Target, a (2Fe-2S) ferredoxin domain-containing protein from Eubacteriales: MEISVCVGSSCFLRGAPQVLEALQREIASHRLEQKVILKGSFCLNSCTRGVTVVLDQQVFTGVLPEAVPELFLSHVLAKLALQ

Starting minibinder: SNALREEVLDFLDKNEDKVKNPEDLKKILDLIRADKNLSKKAKKLLVKAILMSNKYIGEAEEKYKKSITIKEYKKYVKDMDKITDKDVEEALAA

Structure prediction before any mutation:
Amino acid sequence: MEISVCVGSSCFLRGAPQVLEALQREIASHRLEQKVILKGSFCLNSCTRGVTVVLDQQVFTGVLPEAVPELFLSHVLAKLALQ
Amino acid sequence: SNALREEVLDFLDKNEDKVKNPEDLKKILDLIRADKNLSKKAKKLLVKAILMSNKYIGEAEEKYKKSITIKEYKKYVKDMDKITDKDVEEALAA
Repeated sequence: MEISVCVGSSCFLRGAPQVLEALQREIASHRLEQKVILKGSFCLNSCTRGVTVVLDQQVFTGVLPEAVPELFLSHVLAKLALQ
Repeated sequence: SNALREEVLDFLDKNEDKVKNPEDLKKILDLIRADKNLSKKAKKLLVKAILMSNKYIGEAEEKYKKSITIKEYKKYVKDMDKITDKDVEEALAA
């Protein structure tokens, strides 16, 4: 499973490093380092009120760091449980 | 910190066309200096983030084009600690 975080200039200003750190904490706390690939992407023009995150081909805009735990539960953990 | 983040996001949304254009560094700094609704803390945070973005994120984007590993990205984020409070205050005062 692949997770991409927009790390371009616009998303950087909107908190991309903090979103990235929150995702890394979730991966580590659920011991998913071998099942989840996390990378940065230089996305274009999708950062409004937050950061763009792509989770297994589904695009989420406006992501703030505090929203990551619930997003991870509903879209990462739930998806992996179907495997 | 959530109120401070809302100030920053509101400013970025109002000035999206200028923030997306890296050649407009002076213009965006002038807008920050002149904004009467931003707290002093929010202005410092914005100036620091813009200096970091202009210098380090722009370089990373040019080098990697589409995507970057977390290991490589962390190198650029770590180098951002080199931007000091003095640098921020000088940019804000100019």

All structures and outcomes here came from computational prediction, not from laboratory measurement.

## Mutant 1: Ile57→Gly + Ala60→Gln

The binder's Ile57 lay against target Gly8, Ser9 and Phe12, while Ala60 grazed Phe42. With these substitutions, predicted binding went down. Gln60 packed on Phe42, but Gly57 made no lasting contact, and the binder's Met52 and Ser53 stopped packing on Phe12. Removing the isoleucine side chain probably left a hollow.

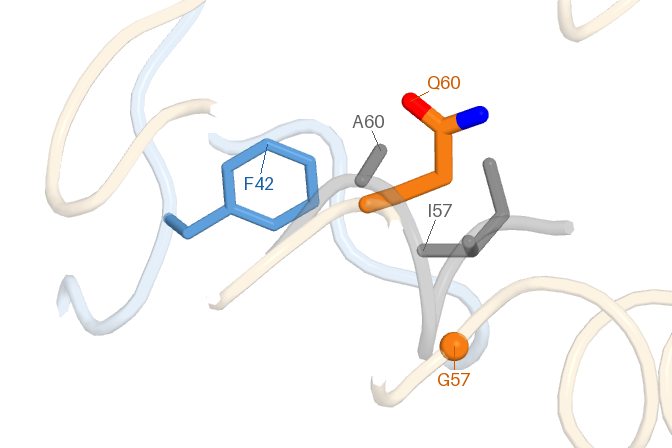
Ile57→Gly + Ala60→Gln near target Phe42, with old side chains gray, new ones orange and target residues blue. Dashes in these pictures mark polar contacts in a single prediction; a bond that most other predictions lack is treated as absent in the text.

## Mutant 2: Ile57→His + Ile68→Gln

Ile57 covered target Gly8, Ser9 and Phe12; Ile68, in a binder loop, rested on Gly40 and Phe42 and hydrogen-bonded to Gly40, backbone to backbone. The mutant was predicted to hold the target far more weakly. His57 kept its position's contacts and added a hydrogen bond to the target's Val7 backbone. Gln68 disengaged, however, and the backbone bond from binder Lys66 to Phe42 disappeared, suggesting a loosened loop.

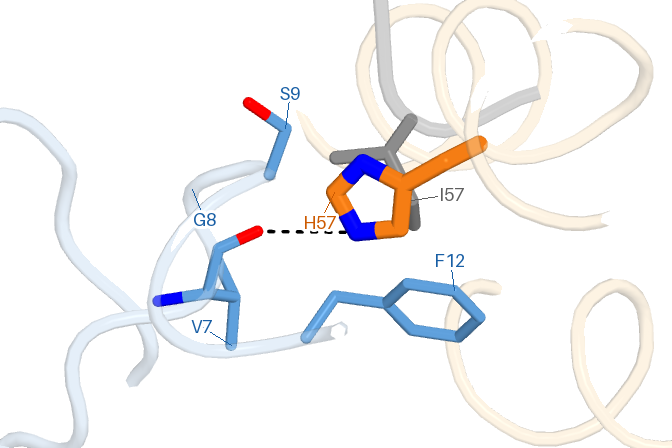
Ile57→His with target Val7, Gly8, Ser9 and Phe12.

## Mutant 3: Ala49→Val + Ala60→Lys

Ala49 brushed target Phe12 and Leu13, and Ala60 brushed Phe42. In the model, this pair appeared to compromise binding severely. Val49 packed on Leu13, but Lys60 found no steady partner. Crowding at 49 or a charge near the nonpolar Phe42 could have been responsible.

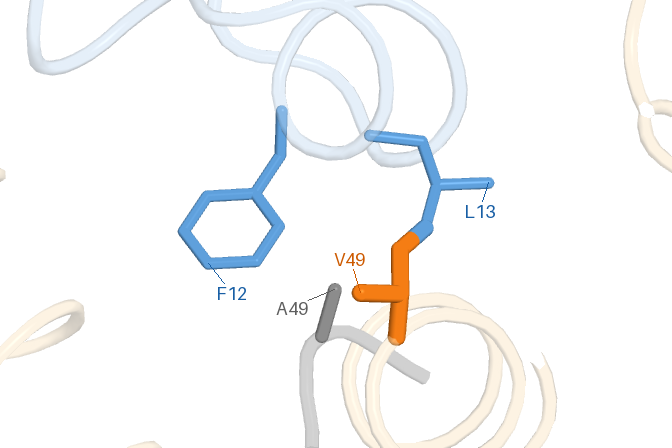
Ala49→Val beside target Phe12 and Leu13.

## Mutant 4: Arg5→Glu + Ile68→Phe

Arg5 formed a salt bridge with target Glu66, and Ile68 sat on Gly40 and Phe42. The substitutions left a much weaker predicted binder. No reliable complex emerged, so charge repulsion from Glu66 and an oversized ring at 68 remained only possible explanations.

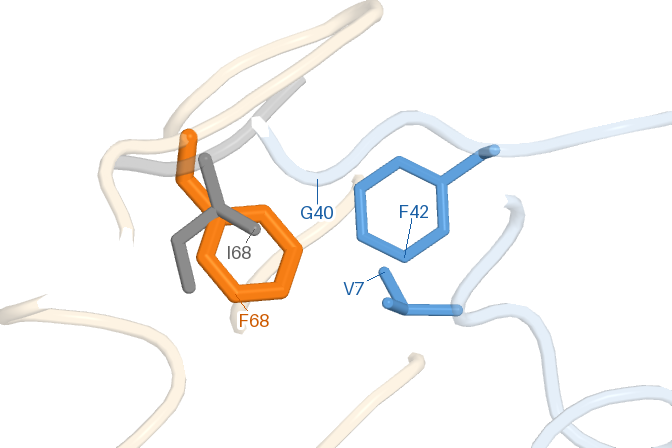
Ile68→Phe with target Val7, Gly40 and Phe42.

## Mutant 5: Ile68→His

Here only Ile68, the contact with target Gly40 and Phe42, changed. With histidine in place, the binder was expected to bind far worse. Again the model could not settle on an arrangement. This one substitution sufficed for the loss, suggesting that a flat, polar ring was a poor replacement for an aliphatic side chain.

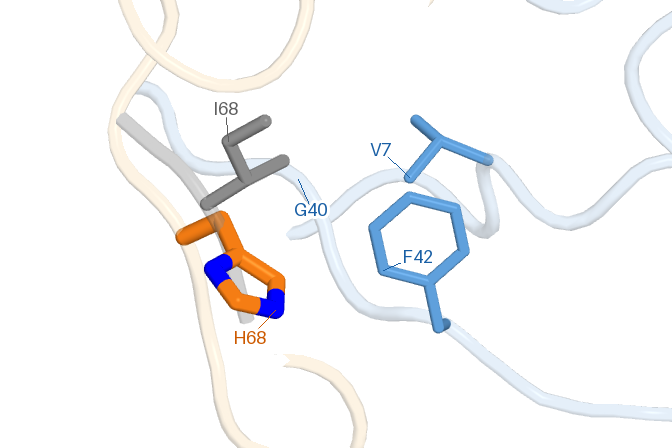
Ile68→His with target Val7, Gly40 and Phe42.

## Mutant 6: Lys20→Asn

Lys20, in a binder loop, had no stable contact with the target. The predicted outcome was a gain of affinity, and this mutant became the baseline. Asn20 only skimmed target Ser9, Ser10 and Leu13, too little to explain the gain. A short, neutral side chain may have suited the loop better.

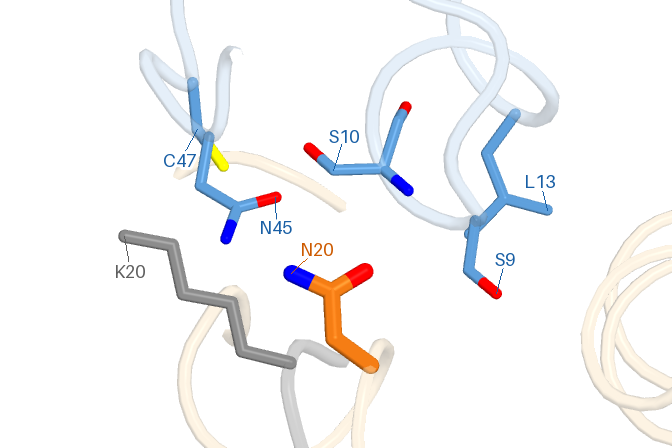
Lys20→Asn near target Ser9, Ser10, Leu13, Asn45 and Cys47.

## Mutant 7: Ala60→Met + Tyr73→Trp

In the new baseline, Ala60 packed on target Phe42, and Tyr73 on Val7, Pro17 and Leu20. Predicted binding went up, and both substitutions were carried forward. Met60 stayed on Phe42, while Trp73 kept the tyrosine's partners and also reached Phe12. Fuller nonpolar coverage probably outweighed a lost hydrogen bond between binder Lys74 and target Gln24, though neither substitution could be credited alone.

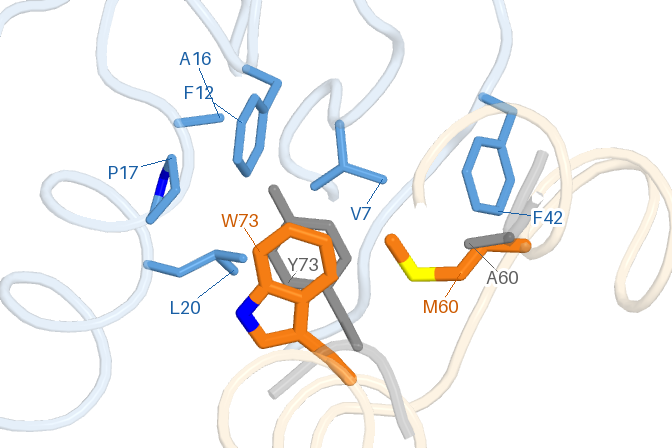
Tyr73→Trp + Ala60→Met with target Val7, Phe12, Pro17, Leu20 and Phe42.

## Mutant 8: Ile68→Leu + Met80→Phe

Ile68 lay on target Gly40 and Phe42, and Met80 on Phe12. Were these substitutions adopted, the target was expected to be held more weakly. Both new residues kept those contacts, but the binder's Ser67 and Ile70 lost target Lys39. The altered shapes may have shifted the packing nearby.

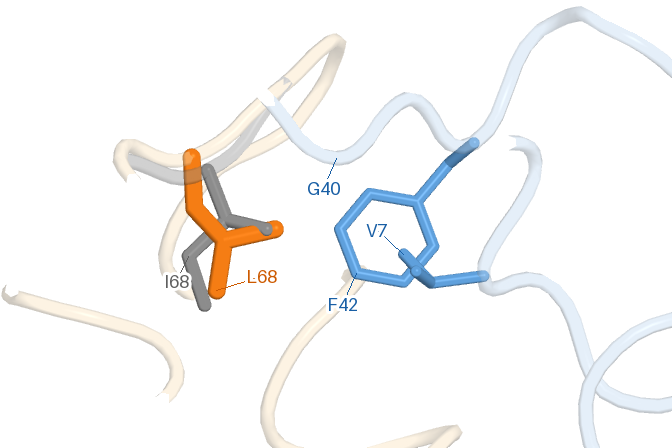
Ile68→Leu with target Val7, Gly40 and Phe42.

## Mutant 9: Met60→Tyr

Met60 rested against target Phe42. According to the prediction, tyrosine compromised binding badly. Tyr60 made no persistent contact, and packing was also lost at target Phe12, Leu13 and Leu64. The rigid ring probably could not fit where flexible methionine had.

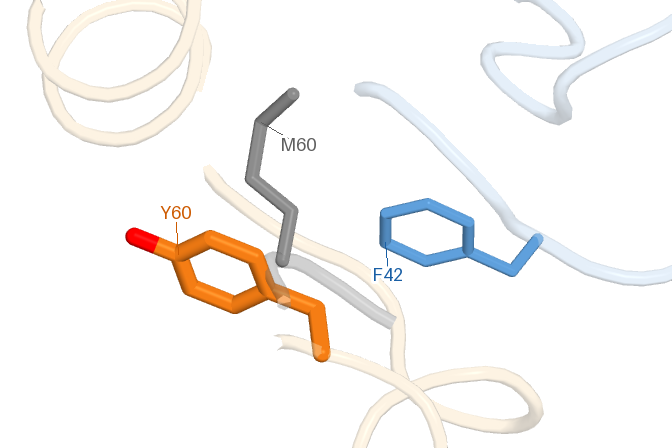
Met60→Tyr near target Phe42.

## Mutant 10: Ile50→Leu

Ile50 made only glancing contact with target Leu13. The substitution left a binder predicted to be about equally good, and the baseline was retained. Leu50 touched Leu13 just as lightly, although binder Val19 lost its contact there. This peripheral position apparently tolerated either isomer.

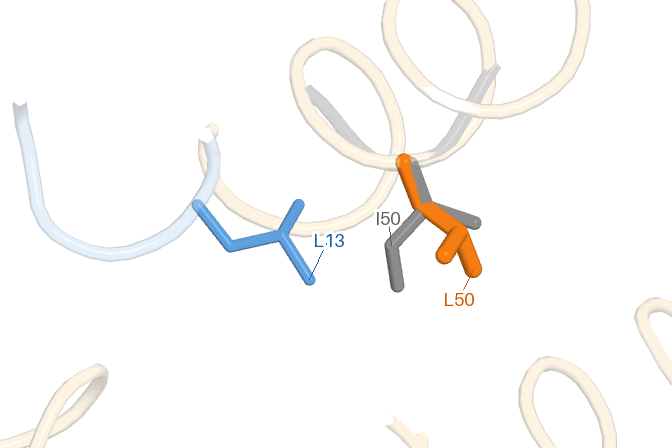
Ile50→Leu beside target Leu13.

## Mutant 11: Ser67→Asp + Ile68→Glu

Ser67 leaned on target Lys39, and Ile68 on Gly40 and Phe42. With two acids in place, the binder was predicted to bind much worse. No dependable structure resulted. Any attraction to Lys39 was perhaps outweighed by the cost of putting a charge on the nonpolar site at 68.

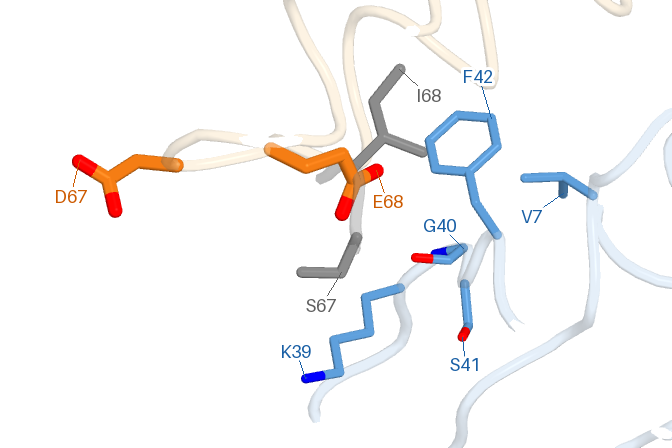
Ser67→Asp + Ile68→Glu, laid onto the earlier pose, with target Val7, Lys39, Gly40, Ser41 and Phe42.

## Mutant 12: Val19→Leu

Val19 packed against target Leu13. The prediction was essentially no change in affinity, so the baseline stood. Leu19 did not maintain the contact, which, as in mutant 10, seemed dispensable.

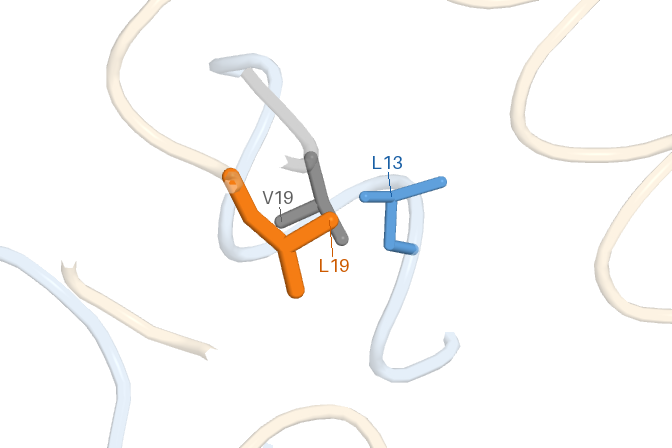
Val19→Leu near target Leu13.

## Mutant 13: Ala49→Glu + Tyr64→Trp

Ala49 grazed target Phe12 and Leu13, and Tyr64 grazed Phe42. Computed binding went down sharply. Trp64 packed on Phe42, but Glu49 placed a charge near two hydrophobic side chains, a likely penalty. Salt bridges from binder Arg5 to target Glu66 and from binder Asp13 to target Arg14 also vanished.

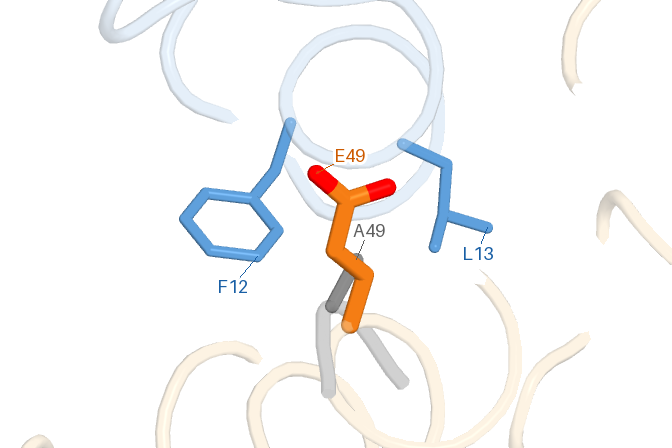
Ala49→Glu beside target Phe12 and Leu13.

## Mutant 14: Ile70→Ser

Ile70 covered Leu38 and Lys39 on a target strand. With serine, the target was expected to be held far more weakly. Ser70 still touched Leu38 and gained a backbone hydrogen bond to it, but lost Lys39. The bond apparently could not replace the larger hydrophobic side chain.

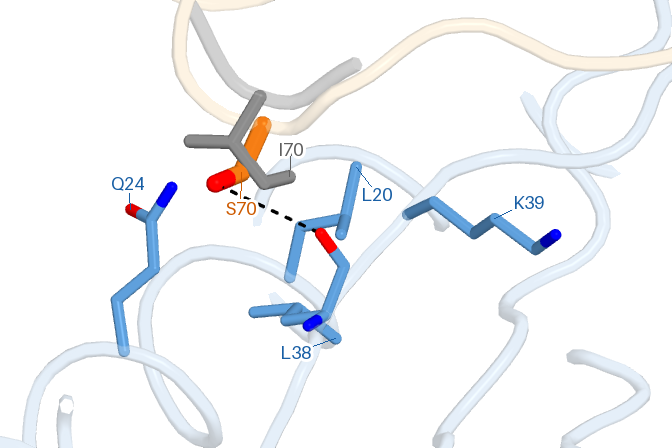
Ile70→Ser with target Leu20, Gln24, Leu38 and Lys39.

## Mutant 15: Asn20→Ser + Glu61→Phe

In this baseline, Asn20 packed on target Ser9, and Glu61 on Phe42. The pair appeared to reduce modelled binding greatly. Ser20 lost touch with the target, while Phe61 remained on Phe42. Giving up the earlier asparagine may have contributed, but the contacts did not account for so large a drop.

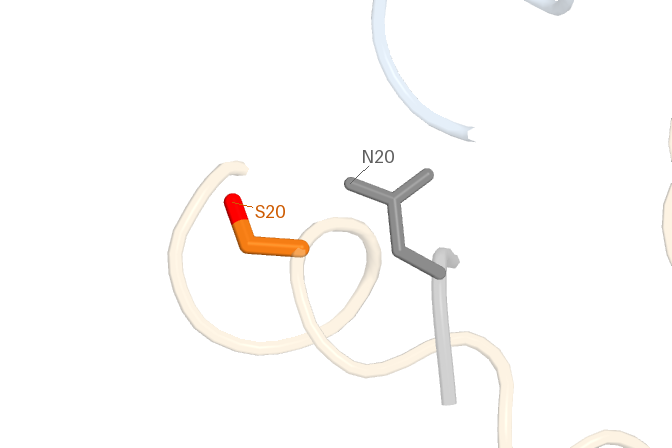
Asn20→Ser, with the old binder laid onto the new pose and no target residue close enough to be drawn.

## Mutant 16: Ala49→Met + Met80→Lys

Ala49 lightly touched target Phe12 and Leu13, and Met80 packed on Phe12. The substitutions left a far weaker binder in the prediction. Met49 reached Leu13, but neither Lys80 nor the binder's Trp73 held on to Phe12. Uncovering that ring was a plausible cause, as was added bulk at 49.

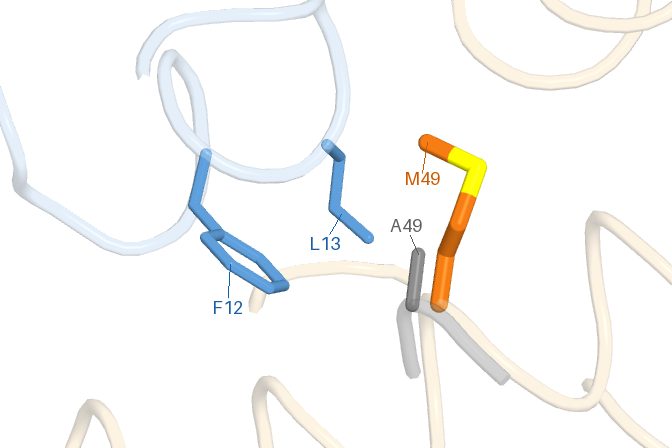
Ala49→Met beside target Phe12 and Leu13.

## Mutant 17: Glu16→Asp + Ile68→Met

Glu16 skimmed target Ser10 and Arg14, while Ile68 lay on Gly40 and Phe42. With both replaced, the binder was predicted to bind worse. Asp16 gained a salt bridge to Arg14, and Met68 kept the backbone bond and the Phe42 contact but no longer packed on Gly40. Methionine probably fitted less snugly than isoleucine.

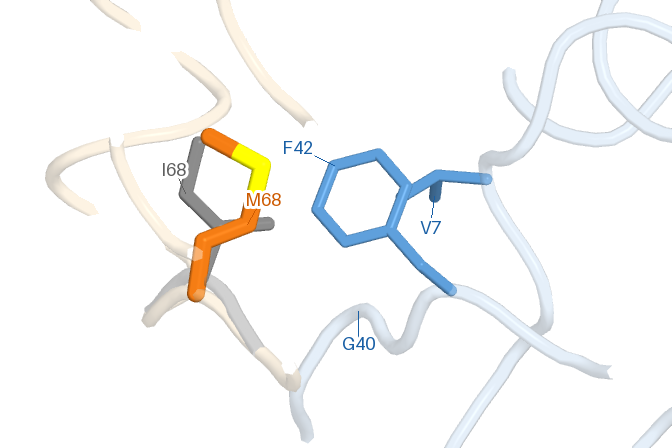
Ile68→Met with target Val7, Gly40 and Phe42.

## Mutant 18: Ala49→Phe + Tyr64→Phe

Ala49 sat at the edge of target Phe12 and Leu13, and Tyr64 at the edge of Phe42. The predicted outcome was a large loss of affinity. Phe49 merely brushed Phe12, Leu13 and Gln18, and Phe64 brushed Phe42, so the contacts explained little. Position 49 may have lacked room for larger residues.

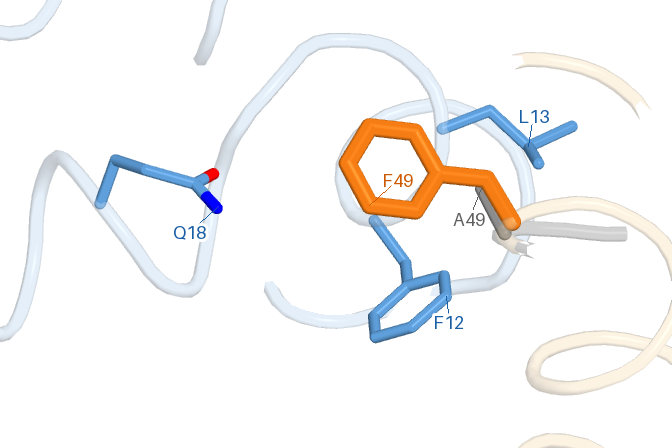
Ala49→Phe near target Phe12, Leu13 and Gln18.

## What the predictions favored

The best design was mutant 7, carrying Lys20→Asn + Ala60→Met + Tyr73→Trp, with predicted binding far better than at the start.

Final sequence: SNALREEVLDFLDKNEDKVNNPEDLKKILDLIRADKNLSKKAKKLLVKAILMSNKYIGEMEEKYKKSITIKEWKKYVKDMDKITDKDVEEALAA

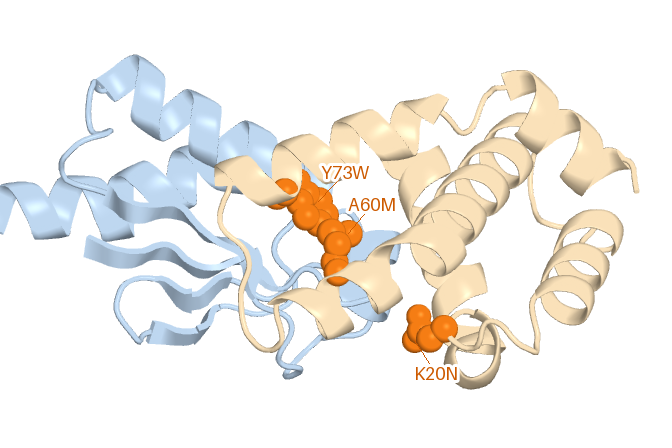
The final complex, with the target pale blue, the binder pale orange and side chains that differ from the start as orange spheres.

The predictions favored well-fitted nonpolar cover for target Phe12, supplied by the binder's Met52, Ile57, Trp73 and Met80, and for target Phe42, supplied by Met60 and Ile68. Along the target strand, they favored isoleucine at binder positions 68 and 70, with backbone bonds from the binder's loop to Gly40 and Phe42. Every mutant replacing Ile68 fared worse, although those with leucine or methionine lost least.

The binder's first helix supplied complementary charges: Glu6, Asp10 and Asp13 faced target Arg49, Asp13 also met Arg14, and Arg5 faced Glu66. None was tested alone. Asparagine was favored over lysine at binder position 20, while positions 19 and 50 tolerated leucine.

The clearest things to avoid were tyrosine at 60, histidine at 68 and serine at 70. Enlarging Ala49, or placing charges at 60, 68 or 80, also accompanied large predicted losses, though only in double mutants. New hydrogen bonds or salt bridges did not rescue mutants that gave up this nonpolar fit.